# Editing an antibody against a Salibacterium DUF2507 protein

Target, a DUF2507 domain-containing protein from Salibacterium: MNDFNYSLLRETLLPALLGTDEPDILYWGGRRIAREYKKETIEEMQVFFREAGWGDLALTSEKRKEMEFEMPLAREEKHLDRHLEAGFLAEQMEHLKNTSAETMVTEKRKRVLFHVYWD

Starting antibody Fv, with heavy (HC) and light (LC) chains each numbered sequentially: VH: DVQLVESGGGLVQPGGSRKLSCAASGFIFLIMSMHWVRQAPEMGLEWVAYISDDGERKYYGDTVKGRFTISRDNPKNTLFLQMTSLRSEDTAMYYCARDVPGTSSRVYFFGYWGQGTSVTVSS VL: NIMLTQSPSSLAVSAGERVTMSCKSTQSLQFGSLPIYTLAWYQQKPGQSPKLLIYWASTRHSGVPDRFTGSGSGTDFTLTINSVQPEDLAVYYCHQGSRPATFGGGTKLEIK

Predicted starting complex, target first:
Amino acid sequence: MNDFNYSLLRETLLPALLGTDEPDILYWGGRRIAREYKKETIEEMQVFFREAGWGDLALTSEKRKEMEFEMPLAREEKHLDRHLEAGFLAEQMEHLKNTSAETMVTEKRKRVLFHVYWD
Amino acid sequence: DVQLVESGGGLVQPGGSRKLSCAASGFIFLIMSMHWVRQAPEMGLEWVAYISDDGERKYYGDTVKGRFTISRDNPKNTLFLQMTSLRSEDTAMYYCARDVPGTSSRVYFFGYWGQGTSVTVSS
Amino acid sequence: NIMLTQSPSSLAVSAGERVTMSCKSTQSLQFGSLPIYTLAWYQQKPGQSPKLLIYWASTRHSGVPDRFTGSGSGTDFTLTINSVQPEDLAVYYCHQGSRPATFGGGTKLEIK
């Protein structure tokens, strides 16, 4: 039931409503969600991803001005735009680093990579 | 269709002030960062200013910092550039521009441009 | 600031010919540690505003014909028009998109 409710909204309704603007609107929305649900640690962000039903977020690389996160995709056949998660990560990183940040998304067959960069 | 229409240009004396407007339509203005870019015969194309979707972040090119202020009115779908202490080297065609998808405060690719409004600063 | 040098400053070719033009930057345009570059190409036809052709060095913007191809890496970038059409008469500008963004001086393309 919870999986269907999430899927109905995220996989069917939002793409239909947002059309070709979906990536931009989701990225903007992710930033707004992060402002409402500020997180102070990477572990808290990972917990939020699970609670929100987004997936299991793992930090795979950390450098002075960038991080890479990985998230396995459970439903490879049903493509889901991941700019919502990307926007959330960007805004949380701006909060944690107190500077401008952006996230780029790279989709793989069974996982998605989030490349977060800040000033 | 994305449309950006600039207005408010014209002739102005050195040291003067001028406020440019850009009316936006055909996209969801309030979720997009916006820019001003200018083009002068001798200086070519120059990025002037950036404003984030909510107006909380603003960045300026070095040549205009301290003299120009970018702002936006999201309910009215309008972008502004307030120019003060104008100099002859500010003479240019001024364009408002929108980024390609994927809003960024660090990397700018100007996917959509208005037709421009001309500002001439004559001595 | 990152300076961009375009060459040639102008050229004239016959319709149907292949055209290449160069953009060189004073610093690498690599974004972070990824093999992507903050380089774009714009077309400006007489009396018109600039139009985005290519961004991220090689990605065509929506509606741009596939005869336009961007390539290059690091500090050296090329715009190629495989079969020039009469409507391609324009000035072509390269641009680097990292703040503060900067533009090249342009390459004027004429059709004979």

All structures and outcomes here are computed, and none comes from measurement.

Design 1. HC Thr103, in CDR-H3, only grazes target Glu102. What does HC T103P do? Result: The edit is predicted to strengthen binding, and this becomes the working design. Pro103 packs against Glu102, HC Ser104 gains a backbone hydrogen bond to it, and HC Arg106 meets target Trp118. Proline's rigid ring may hold the loop in a useful shape.

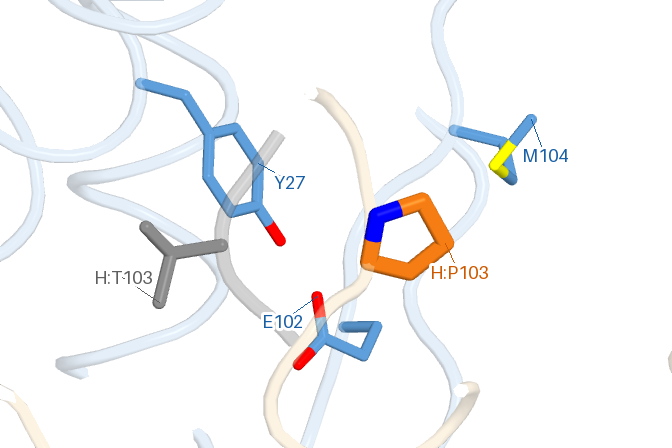
HC T103P near target Tyr27, Glu102 and Met104, with the old side chain gray (overlaid on the new pose), the new one orange and target residues blue. The close-ups each come from a single predicted structure, whose polar contacts are dashed; a bond that most other predictions lack is treated as absent in the text.

Design 2. HC Ile28 (CDR-H1) rests on target Ile25, while LC Gly32 (CDR-L1) brushes target Glu66 and Tyr117. How do HC I28L and LC G32L fare? Result: Together they are predicted to strengthen binding, and both join the working design. Leu28 keeps the Ile25 contact, and Leu32 packs against Glu66 and Tyr117, although CDR-H3 loses some contacts. Added nonpolar surface at LC 32 may help, but neither edit is tested alone.

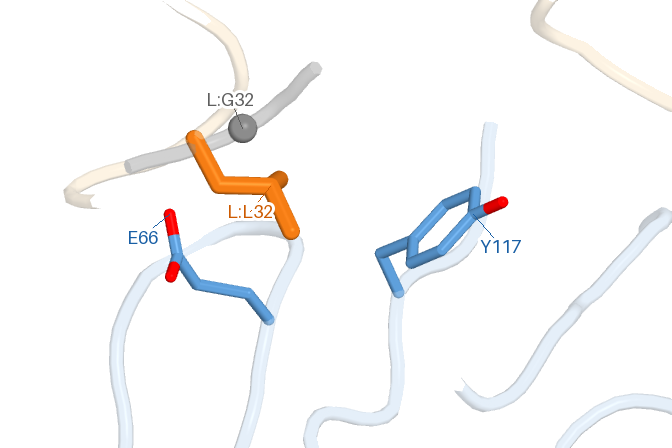
LC G32L with target Glu66 and Tyr117.

Design 3. LC Leu34 lies against target His115, LC Ile36 against target Met104, and LC Arg99 (CDR-L3) forms a salt bridge with target Asp119. What follows from LC L34N, I36V and R99K? Result: The trio is predicted to weaken binding greatly and is dropped. No reliable pose emerges, so contacts cannot explain the loss.

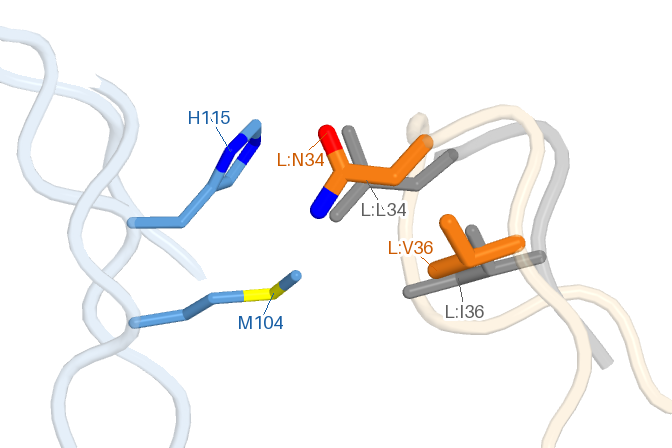
LC L34N and I36V with target Met104 and His115.

Design 4. HC Arg57 (CDR-H2) pairs with target Glu94 and packs on target Thr99 and Ser100; LC Leu32 covers target Glu66 and Tyr117. What about HC R57F with LC L32N? Result: Predicted binding weakens, so the working design stands. Both new residues keep their neighbours, but phenylalanine cannot form the salt bridge, and HC Glu56 now sits near the like-charged Glu94. Poorer charge matching may contribute.

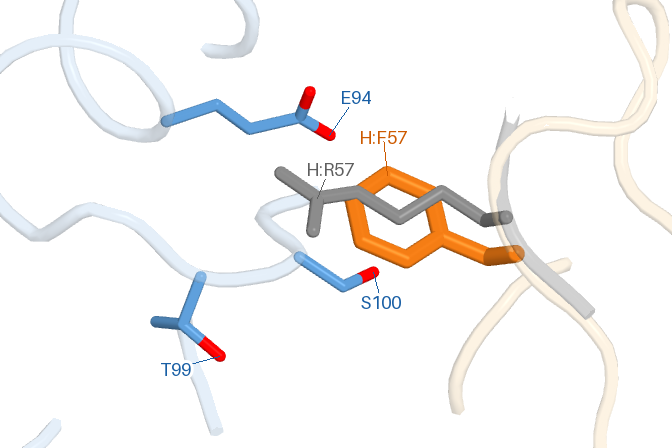
HC R57F with target Glu94, Thr99 and Ser100.

Design 5. HC Arg106 packs on target Tyr117 and hydrogen-bonds to the target Trp118 backbone. LC Leu32 also touches Tyr117, and LC Arg99 pairs with target Asp119. How do HC R106W, LC L32V and LC R99L perform? Result: They are predicted to weaken binding sharply and are discarded. The model finds no dependable pose, though removing two positive charges near the target's acidic C-terminus is a plausible cause.

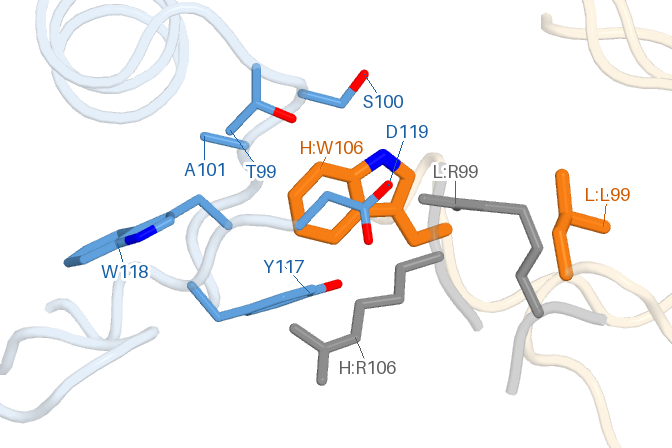
HC R106W and LC R99L with target residues including Tyr117, Trp118 and Asp119.

Design 6. HC Leu30 leans on target Trp28, and HC Tyr59 lightly touches target Ser100 and Asp119. What is the effect of HC L30F and Y59N? Result: This pair is predicted to weaken binding and is not kept. Phe30 still packs on Trp28, but Asn59 makes no lasting contact, and HC Asp53 loses its hydrogen bond to Trp28. Either edit could be responsible.

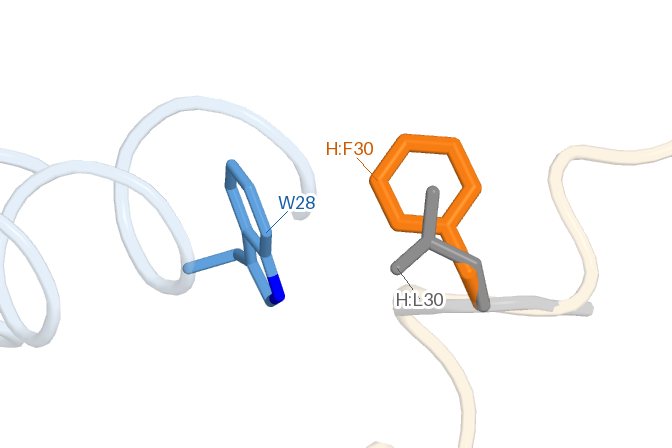
HC L30F with target Trp28.

Design 7. HC Ser104 grazes target Glu102, LC Phe31 packs on target Met104 and Tyr117, and LC Leu34 on target His115. Where do HC S104R, LC F31Y and LC L34F lead? Result: Binding is predicted to weaken greatly, and all three are dropped. Arg104 scarcely reaches Glu102. Phe34 adds contact with Met104, but Tyr31 leaves Tyr117, LC Leu32 and Ser33 lose target Glu66, and HC Gly102 loses its bond to target Asp24. The larger side chains may displace the loops.

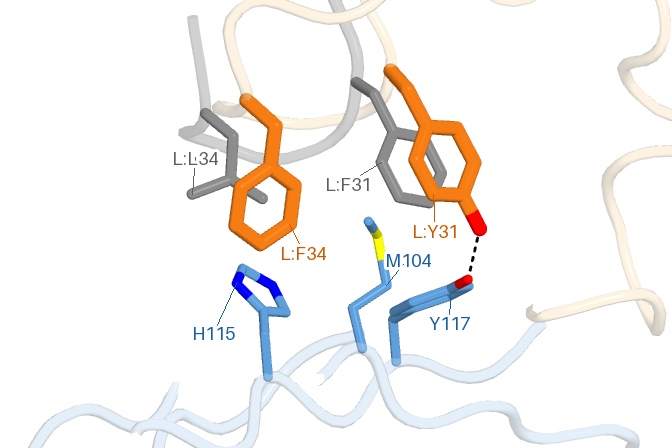
LC L34F and F31Y with target Met104, His115 and Tyr117.

Design 8. HC Ser105 hydrogen-bonds to target Ser100 and Glu102, using its backbone as well for Glu102. What happens with HC S105P? Result: The edit is predicted to weaken binding, so serine stays. Pro105 packs on target Met104 and Tyr117, while HC Pro103 shifts from Glu102 to target His83. Proline has neither a hydroxyl nor a backbone NH, and its packing apparently fails to repay the lost bonds.

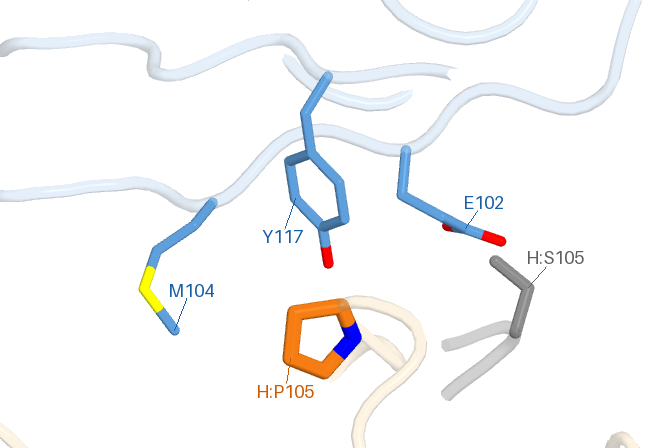
HC S105P with target Glu102, Met104 and Tyr117, the old binder overlaid on the new pose.

Design 9. HC Asp53 hydrogen-bonds to target Trp28 and pairs with target Arg32; LC Leu32 sits against target Glu66 and Tyr117. How do HC D53E and LC L32S compare? Result: They are predicted to weaken binding and are set aside. The longer Glu53 pairs with target Arg35 instead and merely packs on Trp28. Ser32 hydrogen-bonds to Glu66 but gives up Tyr117. The new polar contacts may be worth less than those they replace.

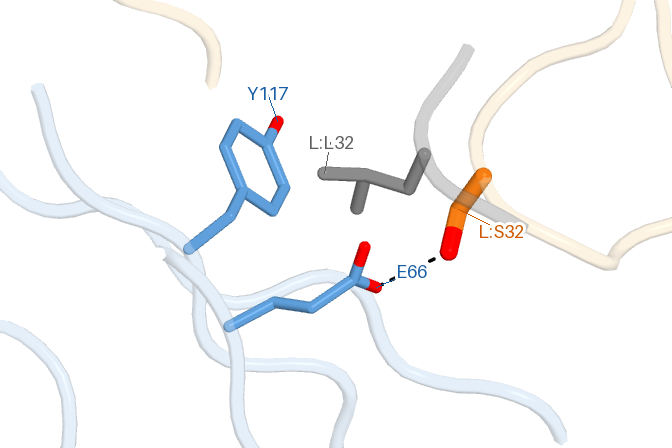
LC L32S with target Glu66 and Tyr117.

Design 10. The backbone of HC Gly102 hydrogen-bonds to target Asp24, and LC Phe31 rests on target Met104 and Tyr117. What do HC G102L and LC F31M bring? Result: Predicted binding weakens, and neither is retained. Met31 keeps both partners. Leu102 packs on target Pro23, Asp24 and His83 without the hydrogen bond, while HC Pro103 and Ser105 stop packing on target Glu102. Leucine may distort a turn that suits glycine.

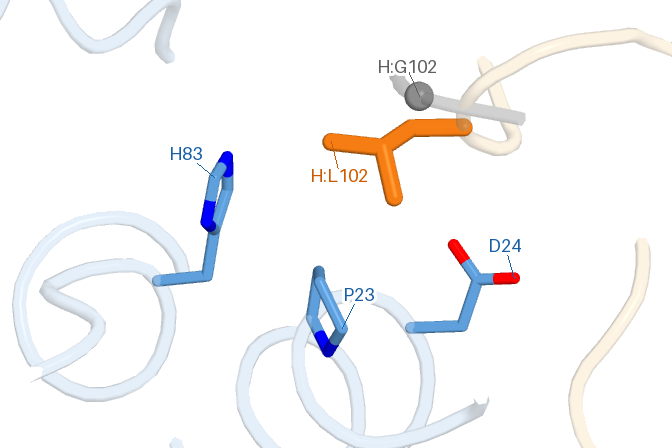
HC G102L with target Pro23, Asp24 and His83.

Design 11. HC Leu28 contacts target Ile25, and LC Leu32 contacts target Glu66 and Tyr117. What comes of HC L28T with LC L32P? Result: The pair is predicted to weaken binding severely and is dropped. With no trustworthy pose, the cause is uncertain; threonine offers less nonpolar surface, and proline may bend CDR-L1.

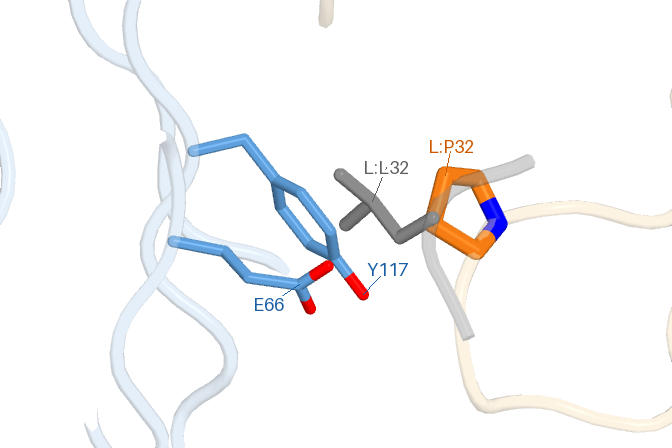
LC L32P with target Glu66 and Tyr117.

Design 12. HC Ser52, in CDR-H2, has no stable contact with the target. What does HC S52R change? Result: It is predicted to strengthen binding and enters the working design. Arginine is long enough to form a salt bridge with target Glu94, which seems to outweigh the nearby like charges of target Arg31 and Arg35.

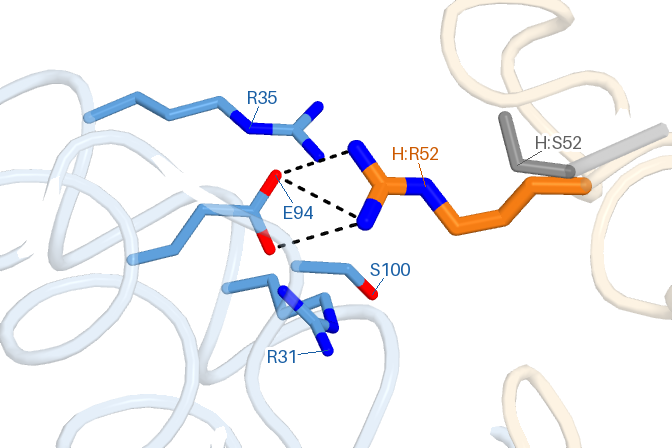
HC S52R with target Arg31, Arg35, Glu94 and Ser100.

Design 13. HC Leu30, Pro101 and Ser104 now only skim target Trp28, Asp24 and Glu102, respectively. How do HC L30F, P101G and S104G turn out? Result: The combination is predicted to strengthen binding and becomes the working design. Phe30 packs on Trp28, Gly101 makes no lasting contact, and the Gly104 backbone hydrogen-bonds to target Tyr117. HC Pro103 moves from Glu102 onto target Pro23, Asp24 and His83, while HC Gly102 and Ser105 lose hydrogen bonds. The glycines may let CDR-H3 settle differently. L30F also appears in the unfavorable design 6, so its own contribution is unresolved.

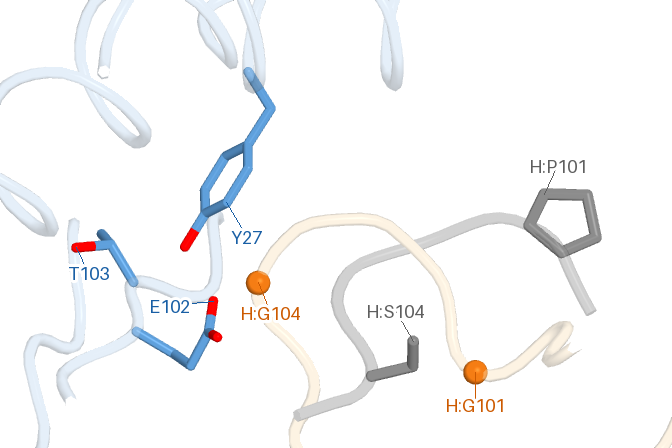
HC S104G and P101G with target Tyr27, Glu102 and Thr103, the old binder overlaid on the new pose.

Design 14. HC Met32 brushes target Asp24, HC Ser105 grazes target Met104 and Tyr117, and LC Ile36 just reaches Met104. What about HC M32Y, HC S105P and LC I36K? Result: These are predicted to weaken binding greatly and are discarded. Tyr32 hydrogen-bonds to Asp24, Pro105 packs on Met104 and Tyr117, and Lys36 remains marginal. HC Gly104 loses its bond to Tyr117, perhaps because the adjacent proline constrains it, but the contacts hardly explain so large a loss.

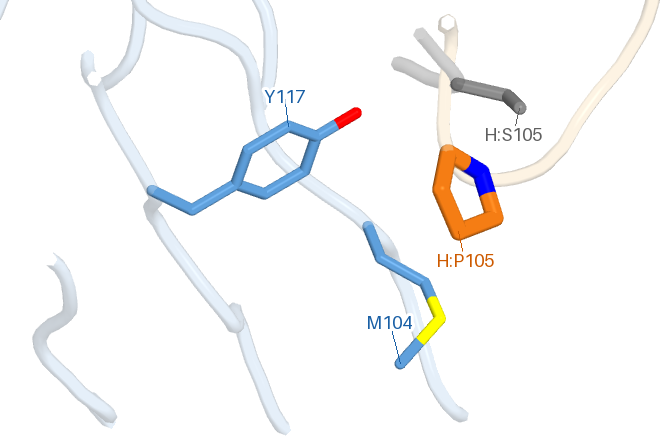
HC S105P with target Met104 and Tyr117.

Design 15. HC Asp54 pairs with target Arg35, and HC Pro103 nestles among target Pro23, Asp24, Tyr27 and His83. What follows from HC D54Y and P103F? Result: Binding is predicted to weaken, leaving the working design unchanged. Tyr54 trades the salt bridge for packing on target Trp28 and Arg32, while Phe103 only brushes target His83 and Thr103. Both the lost charge and a poor fit in proline's niche could matter.

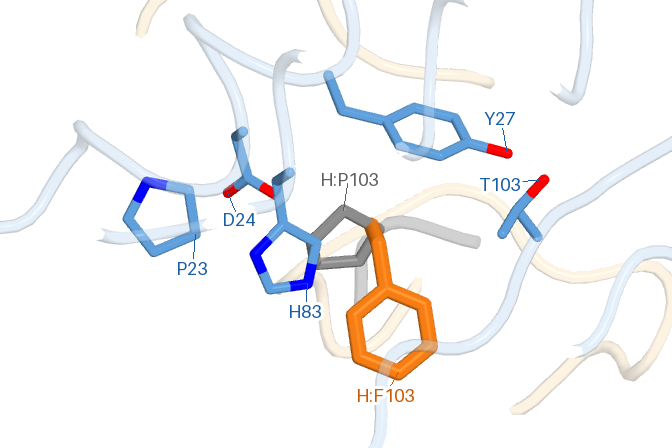
HC P103F with target Pro23, Asp24, Tyr27, His83 and Thr103.

Design 16. HC Phe30 packs on target Trp28, while HC Gly104 hydrogen-bonds to target Tyr117 and LC Leu32 rests against it. How do HC F30E, HC G104S and LC L32G fare? Result: They are predicted to weaken binding and are not adopted. All three new residues make only glancing contact, and HC Pro103 leaves target Pro23 and Asp24. New salt bridges from CDR-H2 apparently cannot offset the looser grip on the two aromatic residues.

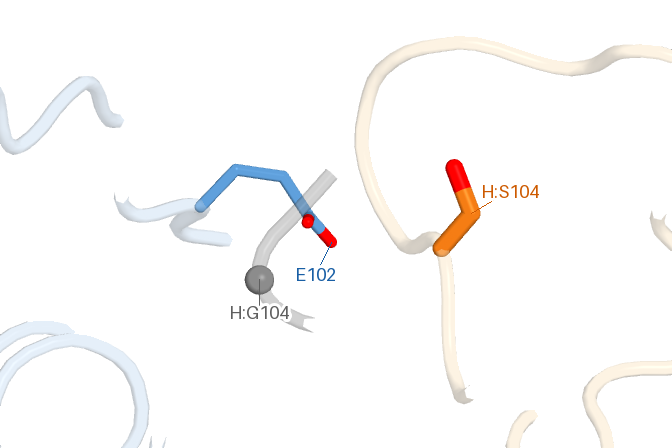
HC G104S with target Glu102, the old binder overlaid on the new pose.

The best overall is design 13, which has a confidently modelled interface and is predicted to bind far more strongly than the start. It carries HC I28L, L30F, S52R, P101G, T103P and S104G, plus LC G32L.

Final sequence: VH: DVQLVESGGGLVQPGGSRKLSCAASGFLFFIMSMHWVRQAPEMGLEWVAYIRDDGERKYYGDTVKGRFTISRDNPKNTLFLQMTSLRSEDTAMYYCARDVGGPGSRVYFFGYWGQGTSVTVSS VL: NIMLTQSPSSLAVSAGERVTMSCKSTQSLQFLSLPIYTLAWYQQKPGQSPKLLIYWASTRHSGVPDRFTGSGSGTDFTLTINSVQPEDLAVYYCHQGSRPATFGGGTKLEIK

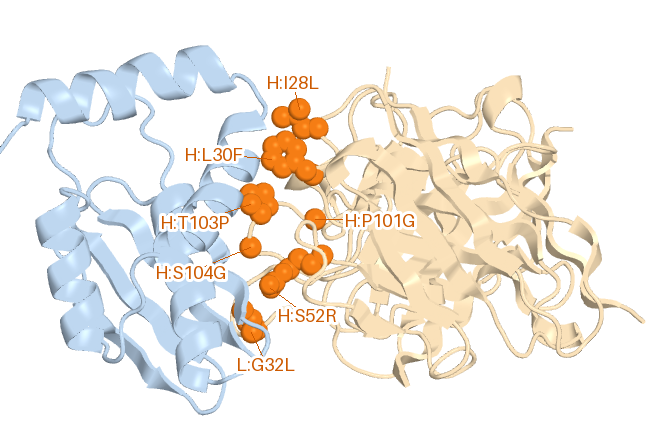
The whole final complex, with the target pale blue, the binder pale orange and side chains that differ from the start as orange spheres.

On the target's helices, the predictions favor nonpolar side chains at HC 28, 30 and 31, covering target Ile25 and Trp28, and a compact proline at HC 103 beside target Pro23, Asp24, Tyr27 and His83. They favor glycines around that proline, with the HC 104 backbone reaching target Tyr117. On the strands, they favor LC Phe31 over target Met104 and Tyr117, with LC Leu32 alongside.

The preferred charges are complementary: HC Arg52 and Arg57 for target Glu94, HC Asp54 for target Arg35, and HC Arg106 and LC Arg99 for target Asp119, which also accepts a hydrogen bond from HC Tyr59.

The predictions argue against proline at HC 105. Less certainly, since these edits come in groups, they disfavor removing the paired charges, putting bulky residues at HC 102 to 104, and shrinking LC Leu32 or making it polar.